User: The target is a (2Fe-2S)-binding protein: MNAVIQINSADAREYVRGDDGWFAIGSLDEVFGARACRGIDIEGVKIGLFRVDDEIHALDDICTHGAALLSDGEFEGHEVECPLHAGLVDVRTGRALAAPVSRDTRHHETRVEADVLFVRVQP

The starting antibody Fv, with its heavy chain (HC) and light chain (LC) each numbered sequentially, is: VH: QVQLVQSGAEVKKPGASVKVSCKASGYTFTKFFIHWVRQAPGQGLEWMGRILGYYGKTKYAPRLQDRVTMTRDTSTSTVYMELSSLRSEDTAVYYCARNDDDPSGFKYWGQGTTVTVSS VL: DVVMTQSPLSLPVTLGQPASISCKSSQSLVNRYGYTALNWFQQRPGQSPRRLIYEASNRASGVPDRFSGSGSGTDFTLKISRVEAEDVGVYYCMQTSKTPYTFGQGTRLEIK

Predicted starting complex, target first:
């Protein structure tokens, strides 16, 4: 039985929704440190955060092809490779770029204000 | 009905370059990687790299990255592999292969292109 | 690079008898999600490689059920339950867990 396979976010932090619908995640250094990407969990929604130059992009972290986290995959430029079967996703838009990933990944809004990252989870 | 058809055999001298083509049909060219794998006479298989039809994004084996260039032409659904500064050790059959649309792995292979490098 | 080591490199077999080929990787091919990125290929004389097994144990479409794959982690096995004349050729394992993708050295199967 393969029931023990788990998809885990490394982030145990609970994020609180602001009155405007945005979640304050943290300062850019606190969120990323030396990393270019990471996974977080916002009210049970697994979110992958990806840094492309001065932009930060947020996607559903669960690969649309299979149960794996995009933020665990190889990430270079603006493309992340799903760790399960090597399909590619454009992190700026969530667009599926290469099979076996064929469905686009849900993209969430981000903004940075005073060095703090905010995320607005799409319904 | 997926087919990968490669260009014909080549004979080259050391120091020259060779460009092998791989024409794809029977699927959506832009959505798949094409990989290149070579096999020296009597030897095993060596992965050379891959190219995505969509943007032409490449990843090369580190041992070859300074000499290999892969390109594609979406209007003809064709991938090209160019290997420069040829050595006798580059004598091999060169294969193109496509990844699967469900499980990983190289499901479809071209017929191979023999490249002979001799002085 | 992930090193793939096959044994034996030469495998003479009597028709109708079983054959077994070992493949060992220098590091685990099982990711944290339980996926195993190990494939087996057959190359008949003068032909392109043909995929036999994917994900360590799944037979590719059109592959006879006398072929089976097993193993996990770093140790994998391809078995042919009853060798037929058409099985002559070279068998390769290949890992796709990490680029550069790498192949074993090959196992040449011959009929005694």
């Amino acid at each position: 039985m393969n029931a023990v396979i788990q998809i885990n976010s490394a982030d145990a932090r609970e994020y609180v929704r602001g009155d405007d619908g945005w979640f304050a995640i943290g300062s850019l250094d606190e969120v990323f440190g030396a990393r270019a990407c990471r996974g977080i969990d916002i009210e049970g929604v697994k979110i992958g955060l990806f840094r492309v130059d001065d932009e930060i992009h947020a996607l559903d972290d669960i690969c649309t092809h299979g149960a794996a986290l995009l933020s665990d995959g190889e990430f270079e430029g603006h493309e992340v490779e799903c760790p399960l079967h090597a399909g590619l996703v454009d992190v700026r838009t969530g667009r599926a770029l290469a099979a076996p990933v064929s469905r686009d990944t849900r993209h969430h809004e981000t903004r940075v204000e005073a060095d703090v990252l905010f995320v607005r989870v799409q319904p | 009905q997926v087919q990968l058809v490669q260009s014909g055999a080549e004979v080259k001298k050391p120091g020259a370059s060779v460009k092998v083509s791989c024409k794809a049909s029977g699927y959506t060219f832009t959505k798949f990687f094409i990989h290149w794998v070579r096999q020296a006479p009597g030897q095993g298989l060596e992965w050379m790299g891959r190219i995505l039809g969509y943007y032409g994004k490449t990843k090369y084996a580190p041992r070859l990255q300074d000499r290999v260039t892969m390109t594609r032409d979406t209007s003809t659904s064709t991938v090209y592999m160019e290997l420069s500064s040829l050595r006798s050790e580059d004598t091999a059959v060169y294969y193109c292969a496509r990844n699967d649309d469900d499980p990983s792995g190289f499901k479809y292979w071209g017929q191979g292109t023999t490249v002979t490098v001799s002085s | 690079d992930v090193v793939m080591t096959q044994s034996p490199l030469s495998l003479p077999v009597t028709l109708g008898q079983p054959a077994s080929i070992s493949c060992k990787s220098s590091q685990s091919l099982v990711n944290r999600y339980g996926y195993t990125a190990l494939n087996w290929f057959q190359q008949r004389p003068g032909q392109s490689p043909r995929r036999l097994i994917y994900e360590a144990s799944n037979r590719a479409s059109g592959v006879p059920d006398r072929f089976s794959g097993s193993g996990s982690g770093t140790d994998f096995t391809l078995k042919i339950s009853r060798v037929e004349a058409e099985d002559v050729g070279v068998y390769y394992c290949m890992q796709t867990s990490k680029t550069p993708y790498t192949f074993g050295q090959g196992t040449r199967l011959e009929i005694k």

Every structure and binding effect here is a computational prediction, not a measurement.

The first round is LC Y33R, in CDR-L1. What happens?

Reply: The tyrosine rests against target I7, A68 and L69, and hydrogen-bonds to D72 and the L69 backbone. The mutation is predicted to be damaging, so the starting design remains the current lead. No reliable pose emerges, but arginine probably cannot reproduce the ring's fit.

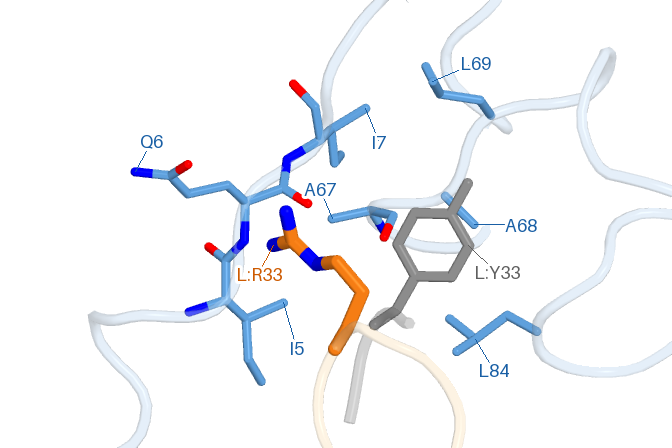
LC Y33R on the earlier pose near target I7, A68 and L69, with the old side chain gray, the new orange and target residues blue. Each close-up shows one of several predicted models, with close polar atoms joined by dashes; the text follows the consensus of the predictions, so the two can differ.

User: What about HC F32I with LC R32G, Y33L and Y35N?

Reply: Besides LC Y33's contacts, this involves HC F32 against target A99, LC Y35 against L84 and H85, and LC R32's bonds to D72 and the N8 backbone. The predicted effect is negative. The complex cannot be placed confidently; removing three aromatic rings and a salt bridge may strip away too much.

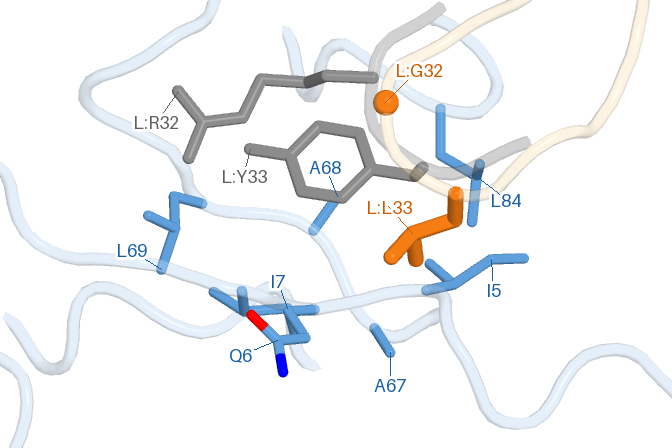
LC Y33L and R32G on the earlier pose, near target I7 and L69.

User: And LC Y33M alone?

Reply: This replaces the same ring beside target A68 and L69, and is expected to hurt. The new contacts are uncertain. Methionine is hydrophobic but lacks the ring and hydroxyl, which suggests that hydrophobicity alone is insufficient here.

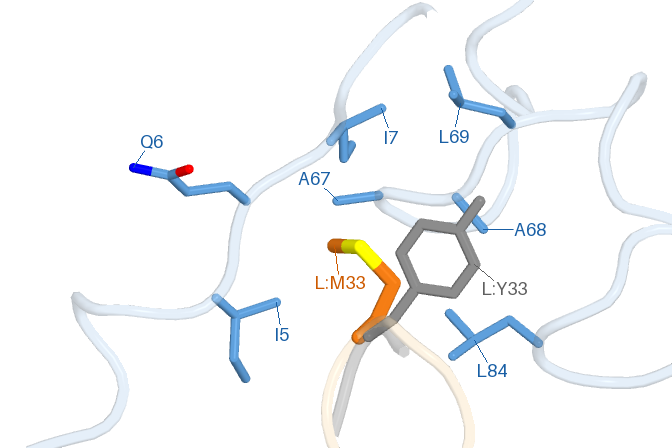
LC Y33M on the earlier pose, near target A68 and L69.

User: What does LC T99K do in CDR-L3?

Reply: The threonine only grazes target E74. The mutation is predicted to be advantageous and gives the new lead. Lysine forms salt bridges with target E74 and E81, while HC K59 gains one with E76. A long, positive side chain apparently suits this acidic patch.

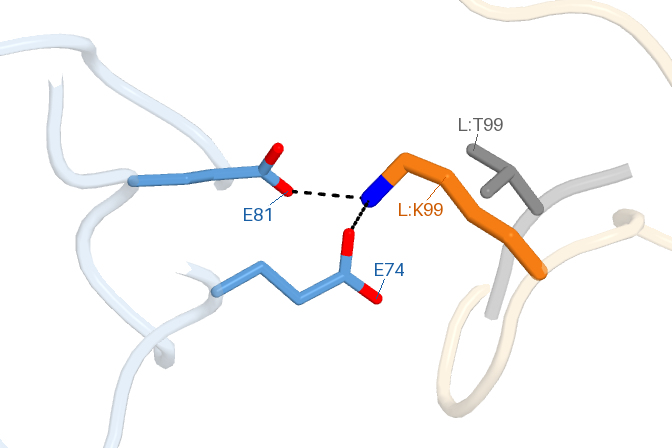
LC T99K with target E74 and E81.

User: Next come HC P103T and S104G, in CDR-H3.

Reply: The proline brushes target H85, and the serine sits against it. This variant is more likely to bind, by the model, so both mutations carry forward. HC T103 lightly touches target H85 and P100, HC G104 skims H85, and HC D102 gains a backbone hydrogen bond to target H65, though CDR-L1 loses some packing. A more flexible loop may settle better.

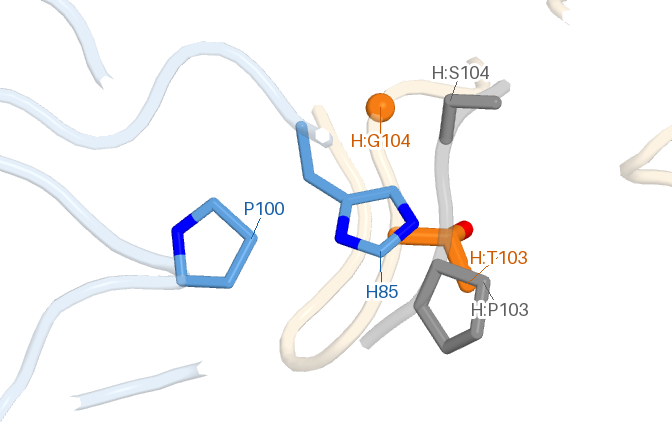
HC P103T and S104G with target H85 and P100.

User: How about HC G104N with LC R32K, G34D and Y35N?

Reply: HC G104 and LC G34 graze target H85 and M1 respectively; LC R32 pairs with D72, and LC Y35 covers L84 and H85. The predicted effect is neutral, and the current lead stays. HC N104 packs against target H85, LC K32 keeps the salt bridge, LC N35 retains only L84, and LC D34 has no stable partner. Gains and losses may cancel.

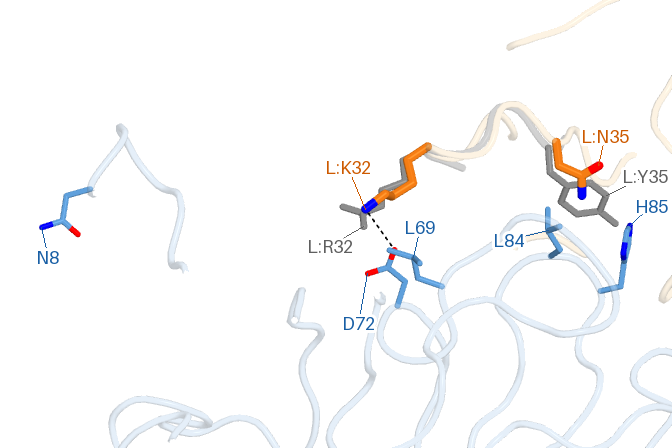
LC Y35N and R32K with target D72, L84 and H85.

User: What if HC K31R, Y55P and G104N come with LC A56V?

Reply: HC K31, in CDR-H1, bonds backbone to backbone with target A99. HC Y55, in CDR-H2, lies against E79 and L97, HC G104 skims H85, and LC A56 makes no lasting contact. The set is expected to help and becomes the current lead.

HC R31 keeps the A99 bond and adds hydrogen bonds to the target backbone at A96, L97 and V101. HC N104 and T103 pack against H85, HC P55 only grazes E79, and LC V56 stays unengaged. Arginine's multiple donors plausibly grip the target loop, though its contribution is not isolated.

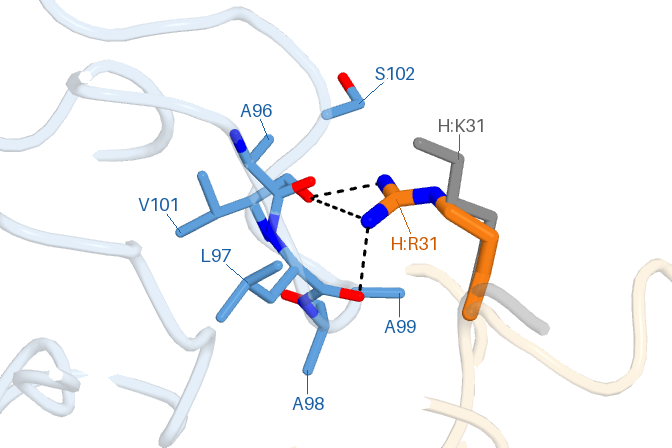
HC K31R with target A96, L97, A99 and V101.

User: And HC D101I, in CDR-H3?

Reply: The aspartate makes only glancing contact with target A99 and P100. The model makes the variant less likely to bind, so it is dropped. Isoleucine touches the same residues just as lightly, leaving the result unexplained.

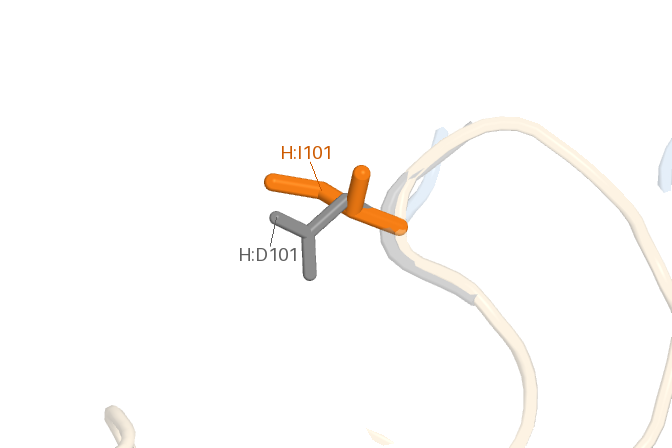
HC D101I, with no target residue close enough to draw.

User: What about LC R32K with Y35H?

Reply: The arginine packs and pairs with target D72, while the tyrosine meets L84 and H85. The mutations are predicted to be tolerated, without displacing the current lead. Lysine preserves both D72 interactions and histidine keeps L84, which may be enough.

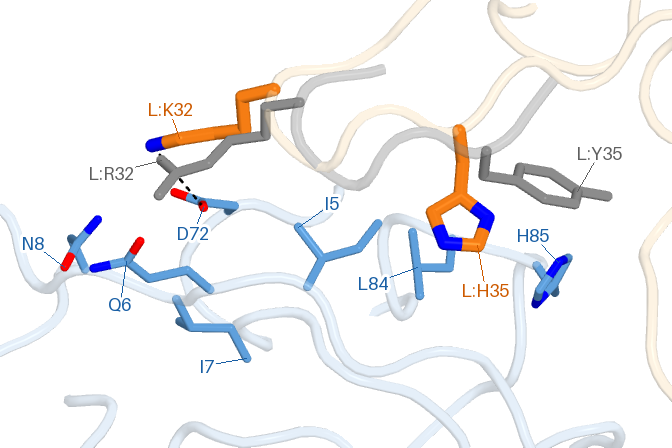
LC R32K and Y35H with target D72, L84 and H85.

User: How do LC Y33V and G34N fare?

Reply: In the current lead, the tyrosine nestles among target A68, D72, P83 and L84, hydrogen-bonding to D72 and the L69 backbone. The glycine brushes A3. The predicted effect is strongly negative. Valine reaches only A68, and asparagine finds no steady partner. Given the earlier single mutations, losing the tyrosine is the likelier cause.

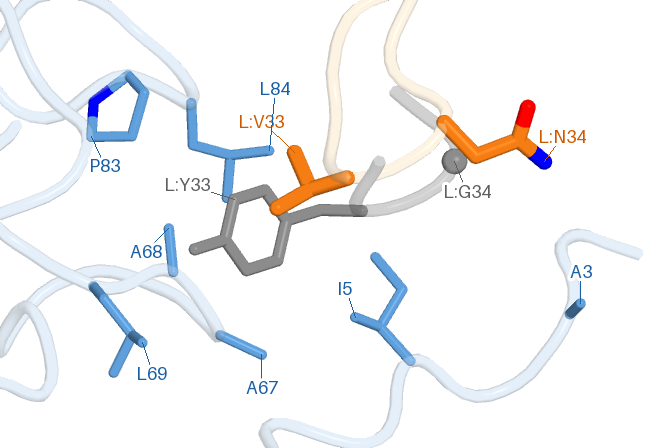
LC Y33V and G34N with target A3, A68, P83 and L84.

User: And LC Y35H by itself?

Reply: The tyrosine leans on target L84 and H85. Predicted binding is essentially unchanged, and the current lead is kept. Histidine holds both contacts and adds a hydrogen bond to H85, so an extra bond need not bring a gain.

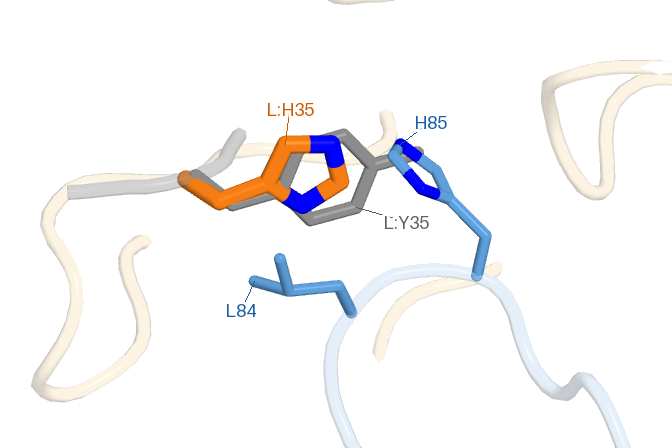
LC Y35H with target L84 and H85.

User: The next round pairs HC R31E with LC N31M.

Reply: The arginine bonds to the target backbone at A96, L97, A99 and V101; the asparagine grazes P83 and L84. This is expected to hurt badly. Glutamate keeps only the A99 bond, and methionine packs against L84 while LC Y33 loses packing there and at D72. Glutamate's inability to donate side-chain hydrogen bonds may matter, as may the disturbed tyrosine.

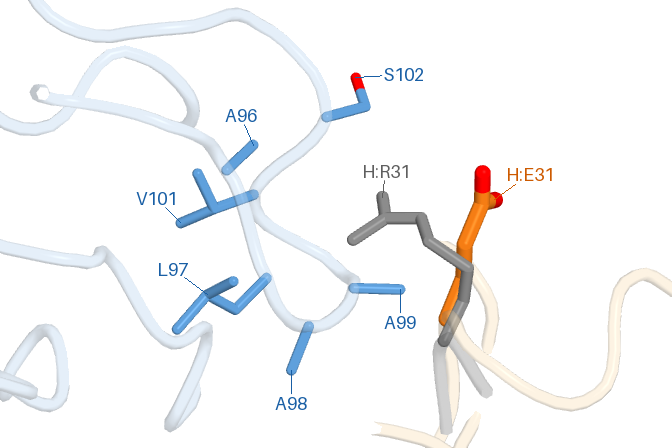
HC R31E with target A96, L97, A99 and V101.

User: What about HC R31W and T103V with LC N31M and K99E?

Reply: HC R31 holds that same target loop, HC T103 meets H85, LC N31 brushes P83 and L84, and LC K99 bridges E74 and E81. The variant is far less likely to bind, by the model, and has no dependable pose. Charge repulsion at the acidic patch and lost arginine bonds are both plausible causes.

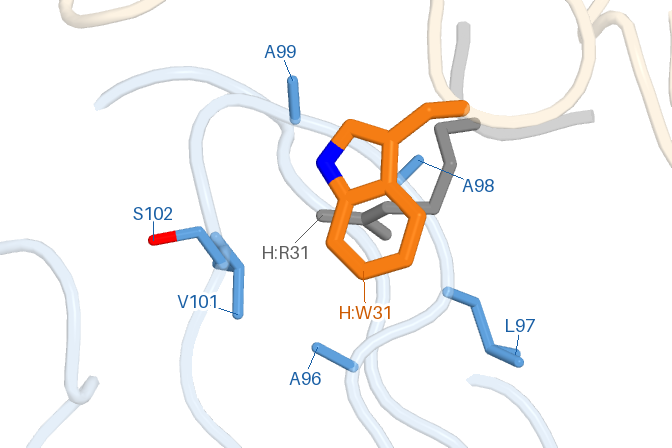
HC R31W with target A96, L97 and V101.

User: And HC R31Y and N104D with LC R32K and Y33R?

Reply: The HC residues engage the target's A96 loop and H85 respectively, while both LC residues meet D72 and the tyrosine also fills the site around A68. The combination is predicted to be severely damaging. Its geometry is unresolved, but replacing HC R31 and LC Y33 together probably removes two anchors.

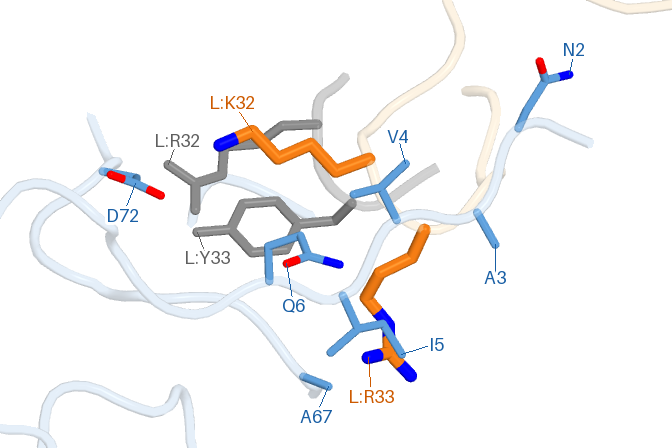
LC Y33R and R32K on the earlier pose, near target A67 and D72.

User: What do LC K98Q and K99R do?

Reply: LC K98 has no stable target contact, while LC K99 pairs with E74 and E81. The predicted effect is negative. Glutamine stays unengaged, arginine keeps both salt bridges, and the HC even gains contacts, so the contacts do not account for this.

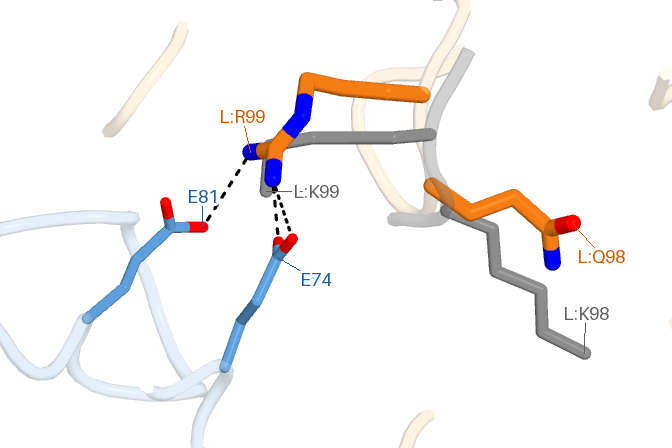
LC K98Q and K99R with target E74 and E81.

User: Which design comes out best, and what does this target want?

Reply: The round seven design, carrying HC K31R, Y55P, P103T and S104N with LC A56V and T99K: VH: QVQLVQSGAEVKKPGASVKVSCKASGYTFTRFFIHWVRQAPGQGLEWMGRILGYPGKTKYAPRLQDRVTMTRDTSTSTVYMELSSLRSEDTAVYYCARNDDDTNGFKYWGQGTTVTVSS VL: DVVMTQSPLSLPVTLGQPASISCKSSQSLVNRYGYTALNWFQQRPGQSPRRLIYEVSNRASGVPDRFSGSGSGTDFTLKISRVEAEDVGVYYCMQTSKKPYTFGQGTRLEIK

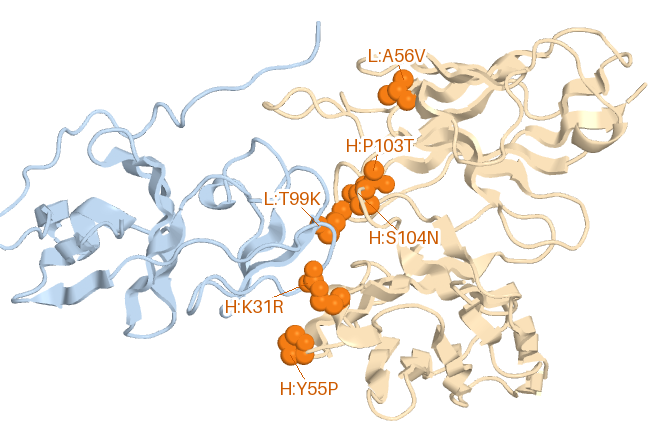
The final complex, with the target pale blue, the binder pale orange and mutated side chains as orange spheres.

By the model, it is far more likely to bind than the start, with moderate confidence in its interface.

The predictions favor tyrosine at LC 33, combining ring packing with hydrogen bonds to target L69 and D72, and lysine at LC 99, facing E74 and E81. They also appear to favor arginine at HC 31, donating to the target backbone, although that position only changes alongside others. HC R50, K57 and K59 complement the acidic stretch from target E76 to E81. HC F32, F33 and L52 give hydrophobic cover to target L97 through A99, while the small polar HC T103 and N104 meet H85.

LC 32 tolerates lysine, and LC 35 histidine. The predictions argue against replacing LC Y33, putting isoleucine at HC 101, or using combinations that make HC 31 or LC 99 acidic.